The target is a DUF3261 domain-containing protein from Thalassotalea, possibly a single domain of it.

Target sequence: MQRYIAIIFSILLLSCSAIQQTTKVSIAKGVVLNLLPNEVGVKYYEQALLTVIQQNQQYNMLVNTQYSQGKLAIVAVSLQGMPLFELTRDVVGNVNIKRYIPLDIDPAHMLADMQLIQLPADKLSLQLSGGRLIENQNAINKHRTIYFHQQPVIEITYLENVTEFHHLQRQYKMTIKKIKAD

Starting minibinder: DDDDDEDAIRRLMRMMRKEIMKQTKELRELAEDDDADFDEVRKAVRELAKELRKFHKKIQDFKKKNQ

Predicted structure:
């Protein structure tokens, strides 16, 4: 009896650790985002040209994003048609990535950047720790900045057909251009 | 001769863009179908990748032939 209780208790402790690890992302020094869950009632598909600029190198990929039934899938291919990766996030938040080439991609940071771009500022602000999100809109453009104290660490600019993401602390830029069927 | 070669590459690029737009529309329709399996959209994206490779190969073969 007591031997089984000790074994069960040890298994439960390990399970709790594994369940908790996937929700918090260090998006910048001193700033943590609690990843928001997938929305269950949303059905959505989008294709975009993603350009990443880092260390004076430019990477282009066609990114396909699908939300359905509380699940998320992201499938990236190069402009030459080479599969790059497939990322899924299930209804309880478990993330799986399949890499077709040796890419050093952290799926949690990718999801965090995606949420910072796509989700409403008020929802994101509730999930930020150590940082502050400020969003301003003039007549033409919306601009979103994330601060650590008074230092901007991430800037996002929403233009008509292009979204520009600049990670000031980690020194990379992304442009996202949605591909319209019409 | 060089002008004709550029026109041929430009036509191939236009055909590629049209095929991508066509397949994007089909992917969107598949993804919005209530009966479609979640995995069917991912399979269709892999088929789009194959079409991109075909166009890329045609462009590379044309460039080699005209060098």
């Amino acid at each position: 009896m007591q031997r089984y209780i000790a074994i069960i208790f040890s298994i439960l402790l390990l399970s709790c650790s594994a369940i908790q690890q996937t929700t918090k992302v260090s998006i910048a020094k001193g700033v943590v985002l609690n990843l928001l869950p997938n929305e269950v009632g949303v059905k959505y598909y989008e294709q975009a040209l993603l350009t990443v600029i880092q260390q004076n190198q430019q990477y282009n990929m066609l990114v396909n994003t699908q939300y359905s039934q509380g699940k998320l899938a992201i499938v990236a291919v190069s402009l030459q048609g080479m599969p790059l990766f497939e990322l899924t996030r299930d209804v309880v938040g478990n993330v799986n990535i399949k890499r077709y080439i040796p890419l050093d991609i952290d799926p949690a940071h990718m999801l965090a950047d995606m949420q910072l771009i796509q989700l409403p500022a008020d929802k994101l602000s509730l999930q930020l720790s150590g940082g502050r999100l400020i969003e301003n809109q003039n007549a033409i453009n919306k601009h979103r900045t994330i601060y650590f104290h008074q230092q901007p660490v991430i800037e996002i600019t929403y233009l008509e057909n292009v979204t520009e993401f600049h990670h000031l602390q980690r020194q990379y830029k992304m442009t996202i251009k949605k591909i319209k069927a019409d | 001769d060089d002008d004709d070669d550029e026109d041929a590459i430009r036509r191939l690029m236009r055909m590629m863009r049209k095929e991508i737009m066509k397949q994007t529309k089909e992917l969107r329709e598949l993804a919005e179908d209530d009966d479609a399996d979640f995995d069917e959209v991912r399979k269709a994206v892999r088929e789009l990748a194959k079409e991109l490779r075909k166009f890329h190969k045609k462009i590379q073969d044309f460039k080699k032939k005209n060098q």

All structures and outcomes here are computed predictions, and none has been measured in an experiment.

## Mutant 1: L27->E

In the starting design, the initial template, L27 on the binder's first helix packs against the target's Y45. With glutamate there, predicted binding is weaker, and the binder has no reliable placement on the target. A carboxylate is probably a poor replacement for a nonpolar side chain resting on an aromatic ring.

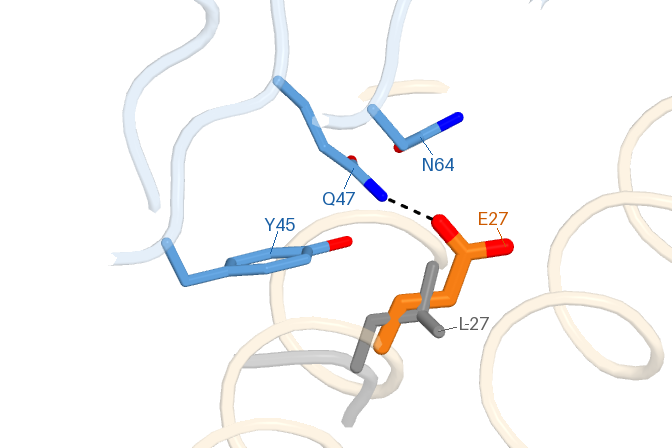
L27->E near the target's Y45, Q47 and N64, with the old side chain gray, the new one orange and target residues blue. Dashes in these pictures mark polar contacts in a single prediction; only those that persist from model to model count as bonds in the text.

## Mutant 2: L27->F

The same leucine, which lies against the target's Y45, becomes phenylalanine. This mutant is expected to be a weaker binder, and its position on the target is uncertain. Hydrophobicity alone is evidently not enough: the spot may suit leucine's size and shape better than a rigid ring.

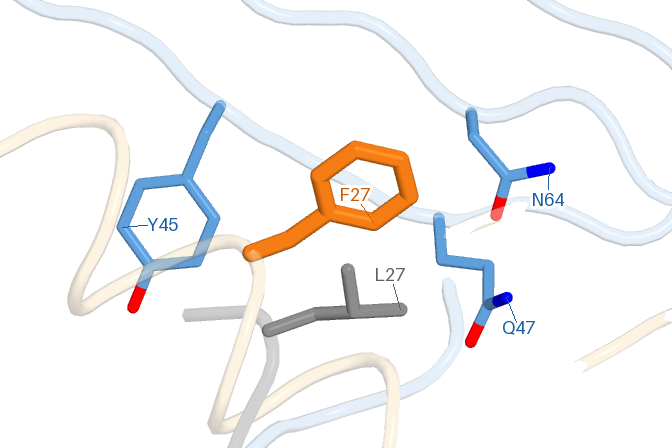
L27->F beside the target's Y45, Q47 and N64.

## Mutant 3: A31->Q

Binder A31, further along the first helix, also touches the target's Y45. Glutamine makes predicted binding weaker. No dependable complex emerges, but a likely explanation is that the helix passes too close to the tyrosine to fit a long polar side chain.

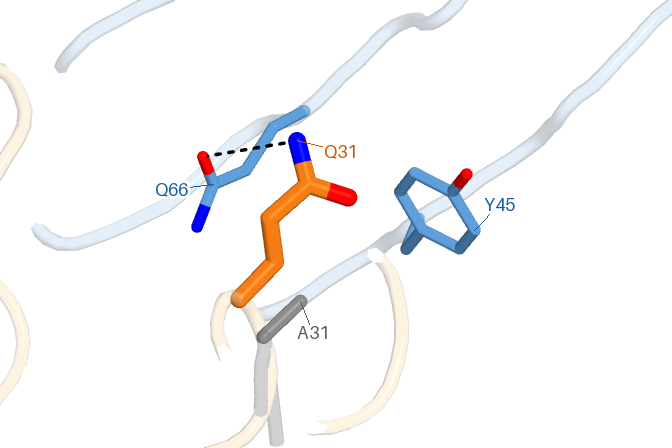
A31->Q with the target's Y45 and Q66.

## Mutant 4: F38->L

F38, on the binder's second helix, lies across the target's strand residues Q66, S68, K71 and A73. Predicted binding is weaker with leucine, and the docking becomes uncertain. A flat ring can cover small side chains and the nonpolar stems of longer ones, and leucine probably covers too little of this patch.

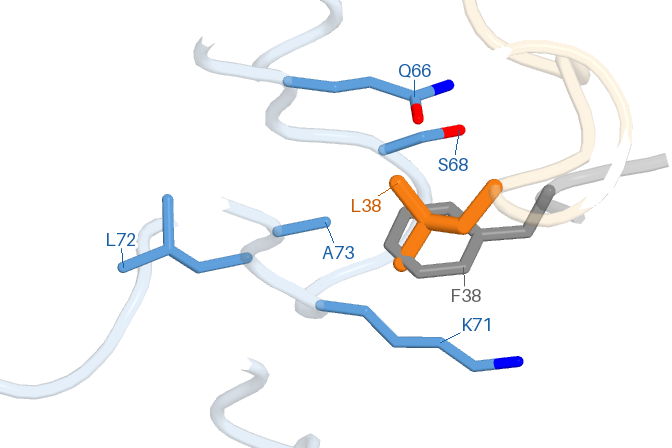
F38->L laid onto the template's pose, with the target's Q66, S68, K71, L72 and A73.

## Mutant 5: R28->L

R28, in the binder's first helix, rests against the target's Y45. The leucine mutant is expected to be a weaker binder and finds no convincing position. Leucine keeps some nonpolar surface but gives up arginine's reach and its flat, hydrogen-bonding tip, either of which may matter here.

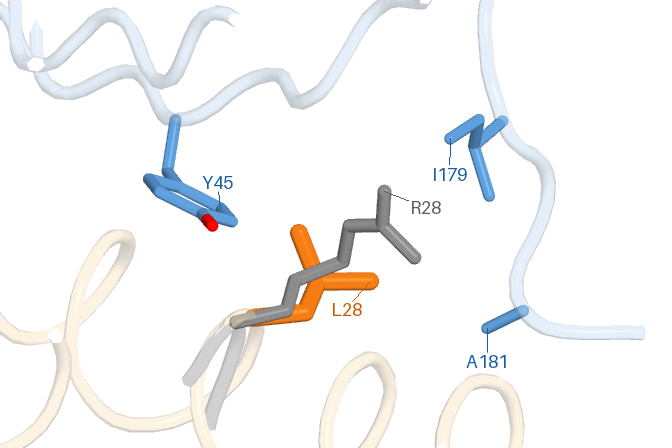
R28->L laid onto the template's pose, with the target's Y45, I179 and A181.

## Mutant 6: H56->Y

Binder H56, on the second helix, packs against Q80 in a target loop. Tyrosine leaves predicted binding about the same, so the template keeps histidine. The new ring touches the same glutamine and finds no further partner, which suggests that either ring serves.

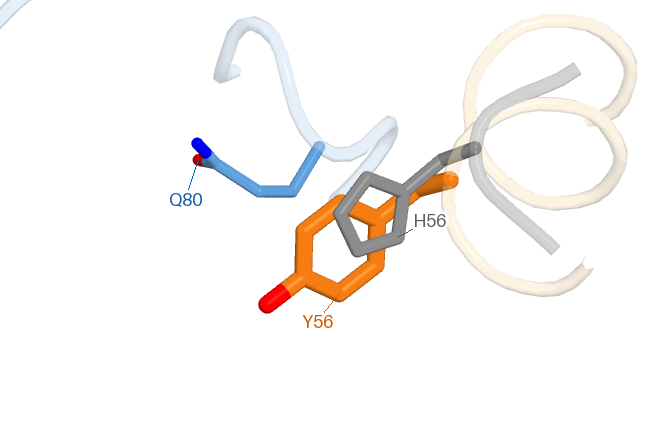
H56->Y next to the target's Q80.

## Mutant 7: L52->M

L52, a turn earlier on the binder's second helix, contacts the target's G81. With methionine, predicted binding is stronger, and this mutant becomes the template.

M52 keeps the G81 contact and also reaches the target's L62, V77, L79 and Q80. Elsewhere, binder R53 gains a backbone-to-backbone hydrogen bond with target Q80, while binder R42 loses its salt bridge to target E86. The flexible, unbranched side chain may settle more easily against this loop, though the gain cannot be assigned to any single contact.

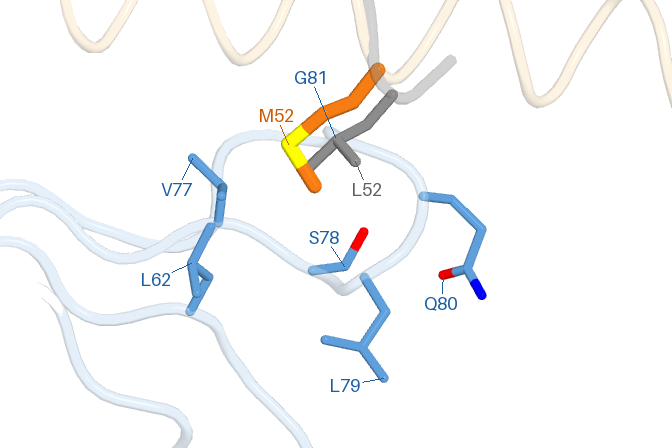
L52->M among the target's L62, V77, S78, L79, Q80 and G81.

## Mutant 8: L48->Q

L48, on the binder's second helix, only grazes the target's Q47. The glutamine mutant is expected to be a much stronger binder, and the substitution joins M52 in the template.

Q48 forms a hydrogen bond with target Q47, which binder T24 also bonds to in the starting design. Leucine offers nothing to a polar amide, so the likely benefit is that a marginal nonpolar contact becomes a matched polar one.

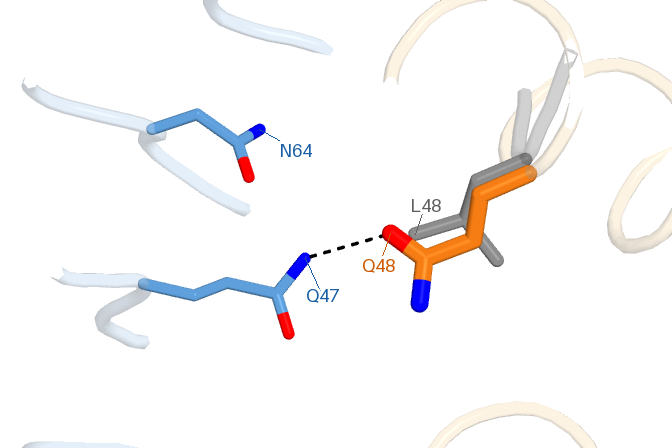
L48->Q with the target's Q47 and N64.

## Mutant 9: R28->Y

In the current template, binder R28 makes a salt bridge with the target's E46 and a hydrogen bond to the backbone of its I179. Predicted binding is stronger with tyrosine, which is carried forward alongside Q48 and M52.

Y28 packs against the target's Y45, E46 and A181 and hydrogen-bonds to the backbone of its Q47 and I179. Binder E32 also gains a backbone hydrogen bond to target K43, while binder M52 loses contact with target V77. The salt bridge is apparently dispensable. Arginine and tyrosine both offer reach, a flat surface and a polar tip, which may be what leucine lacked, and tyrosine seems to combine them better.

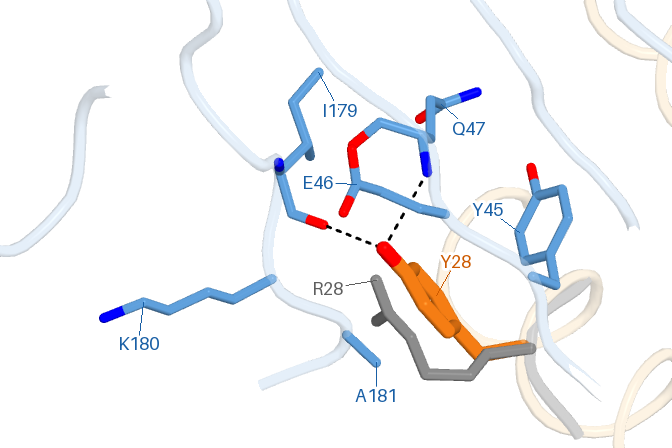
R28->Y with the target's Y45, E46, Q47, I179, K180 and A181.

## Mutant 10: A49->R

A49, on the binder's second helix, sits against the target's G81. Arginine makes predicted binding much weaker, leaving no trustworthy arrangement of the two chains. Alanine facing glycine allows a very close approach, and a long charged side chain probably cannot fit without displacing the helix.

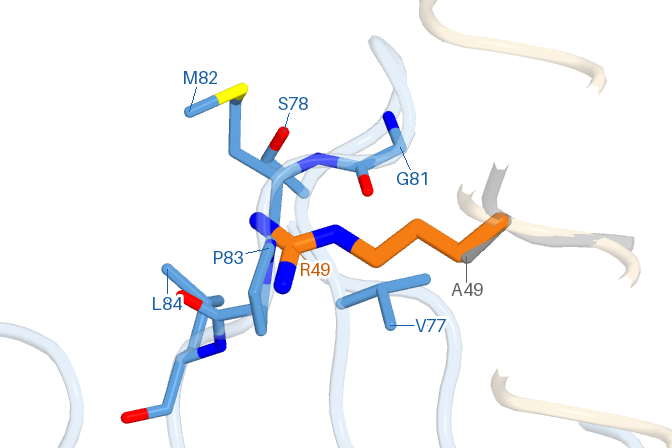
A49->R laid onto the template's pose, with the target's V77, S78, G81, M82, P83 and L84.

## Mutant 11: V45->I

The binder's V45, on the second helix, packs against the target's N64 and V75. Predicted binding is essentially unchanged with isoleucine, and valine stays. I45 keeps those contacts and also reaches the target's Y45, while the backbone hydrogen bond from binder E32 to target K43 disappears. There seems to be room for a slightly larger branched residue, with no net benefit.

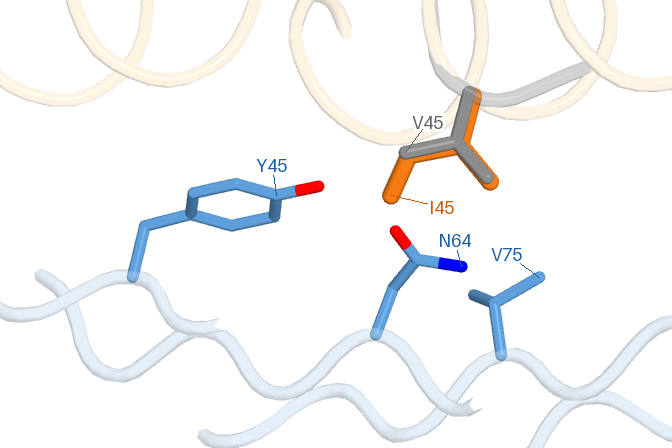
V45->I with the target's Y45, N64 and V75.

## Mutant 12: H56->Y

This substitution returns in the template that now carries Y28, Q48 and M52, where binder H56 still lies against the target's Q80. The mutant is expected to bind about as well as the template and is not kept. Tyrosine again just takes over the Q80 contact, so the intervening changes appear to create no new use for it.

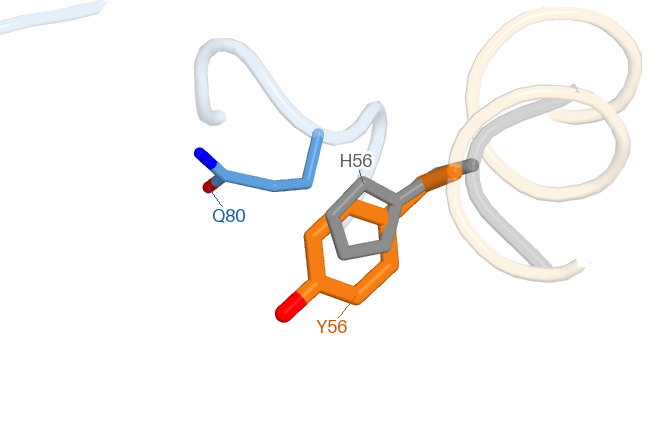
H56->Y in the updated template, beside the target's Q80.

## Mutant 13: E29->K

E29, in the binder's first helix, has no consistent contact with the target. Reversing its charge makes little difference to predicted binding, and the template keeps glutamate. Lysine finds no lasting partner either, as would be expected of a position outside the interface.

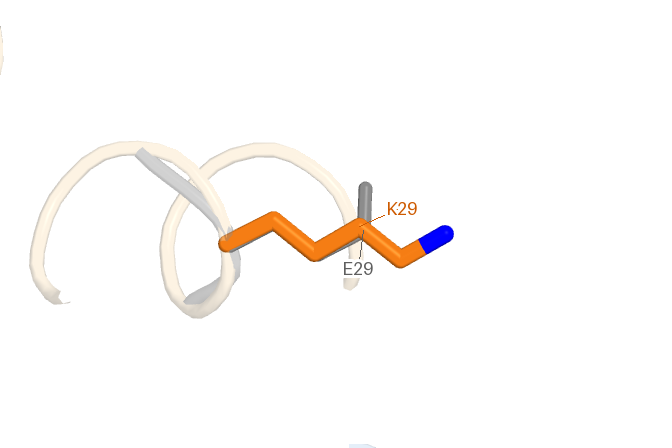
E29->K, with no target residue close enough to be drawn.

## Mutant 14: K25->R

Binder K25, on the first helix, just brushes A181 near the target's C-terminus. With arginine, predicted binding stays about level, so lysine remains. R25 packs more fully against A181, but exchanging one flexible, positive side chain for another seems to matter little at this edge.

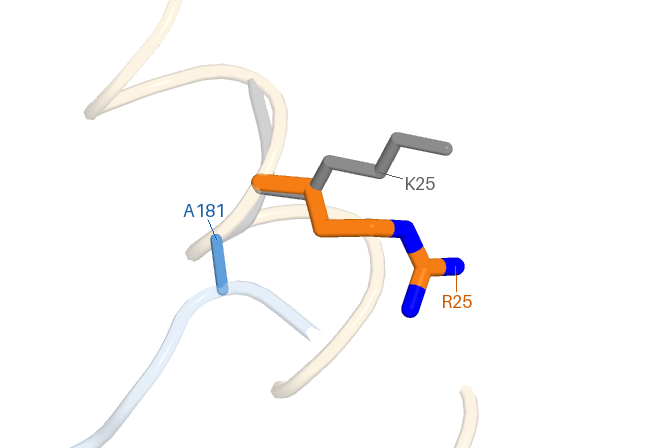
K25->R next to the target's A181.

## Mutant 15: D34->E

D34, in the loop between the binder's helices, forms a salt bridge with the target's K43. The glutamate mutant is expected to bind about equally well and is not adopted. E34 makes only slight contact with K43, and binder E32 loses its backbone hydrogen bond to that lysine. These interactions probably contribute little, as is common for exposed polar contacts that compete with water.

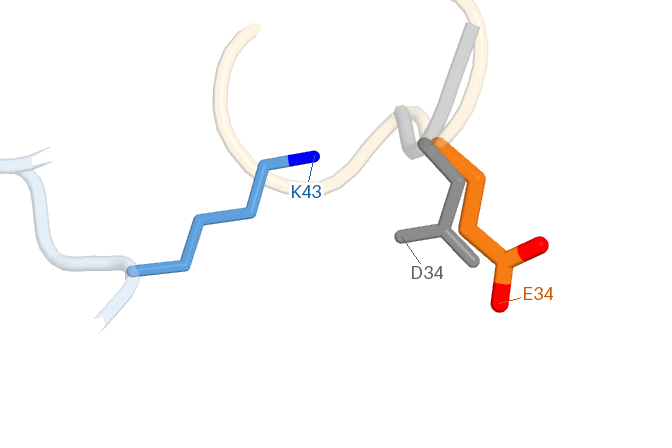
D34->E with the target's K43.

## Mutant 16: M52->I

Binder M52 now packs against the target's L62, L79, Q80 and G81. Isoleucine leaves predicted binding roughly where it was, and the template retains methionine.

I52 touches only Q80 and G81, and backbone hydrogen bonds are lost between binder D33 and target K43 and between binder R53 and target Q80. The contacts do not explain why this costs so little. Methionine's wider reach is apparently not essential in this template, which argues for caution in using it to explain the earlier gain over leucine.

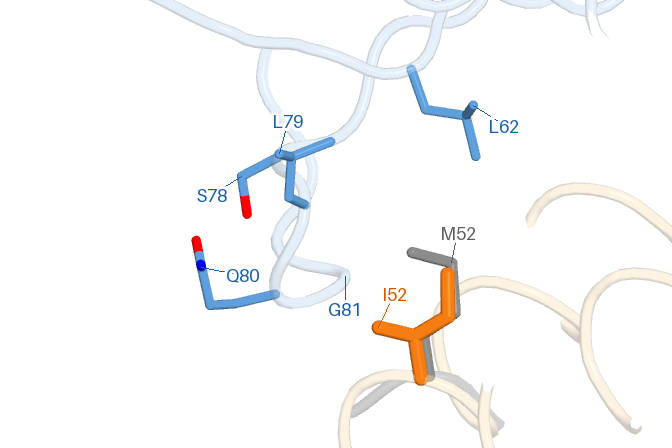
M52->I among the target's L62, S78, L79, Q80 and G81.

## Mutant 17: K25->F

Binder K25, in light contact with the target's A181, becomes phenylalanine. This mutant is expected to be a much weaker binder, and no reliable bound arrangement is found. So slight an original contact does not explain so large a loss. Since arginine is tolerated, the position may need flexibility or positive charge, neither of which phenylalanine provides.

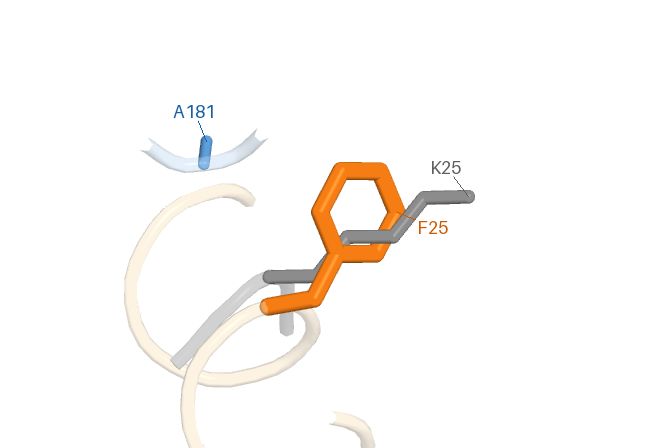
K25->F laid onto the template's pose, with the target's A181.

## Mutant 18: A31->G

Binder A31 packs its methyl group against the target's Y45. Predicted binding is about the same with glycine, and alanine stays. G31 only skims the target's K43, Y44 and Y45, and target K43 loses both its backbone hydrogen bond with binder E32 and its salt bridge with binder D34. Taken with the glutamine mutant, this suggests that being small matters more here than the methyl contact does.

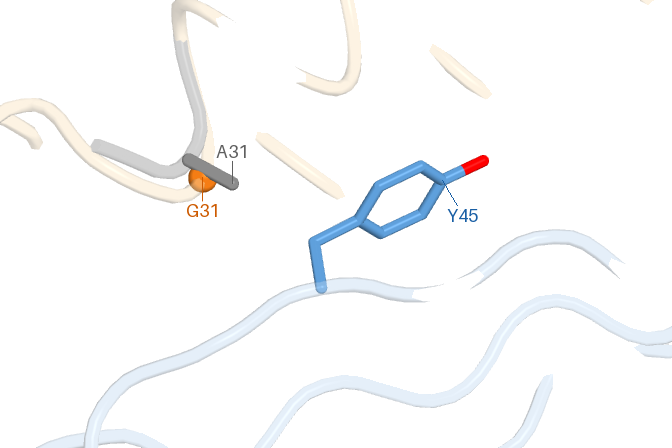
A31->G beside the target's Y45.

## The best design and what the target favors

The best design is mutant 9, which carries R28->Y/L48->Q/L52->M. It is expected to be a much stronger binder than the starting design, and its interface is modelled with confidence.

Final sequence: DDDDDEDAIRRLMRMMRKEIMKQTKELYELAEDDDADFDEVRKAVREQAKEMRKFHKKIQDFKKKNQ

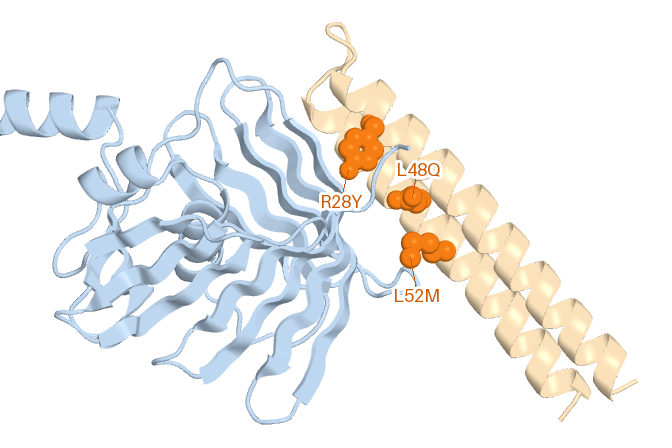
The final complex, with the target pale blue, the binder pale orange and the side chains that differ from the start shown as orange spheres.

The predictions favor a binder whose helices fit closely over the target's strands and the loop around G81. Near the target's Y45, they favor leucine at binder position 27, a small residue at 31, and tyrosine at 28, where it combines ring packing with hydrogen bonds to the target backbone. The target's Q47 is best served by polar partners: glutamine at binder position 48 gives the largest predicted gain, and binder T24 bonds to the same residue, though it is never varied.

Along the binder's second helix, the predictions favor phenylalanine at 38 over the target's Q66, S68, K71 and A73, valine or isoleucine at 45, and alanine at 49 against the target's G81. Methionine is preferred to leucine at 52, and isoleucine does about as well as methionine in the final design. The substitutions tried at binder positions 29, 34 and 56 make little difference, and individual contacts with the target's K43 appear expendable.

The predictions argue against glutamate or phenylalanine at binder position 27, leucine at 28 or 38, and glutamine at 31. The largest predicted losses come from arginine at 49, where space looks tight, and phenylalanine at 25, where lysine or arginine is the safer choice.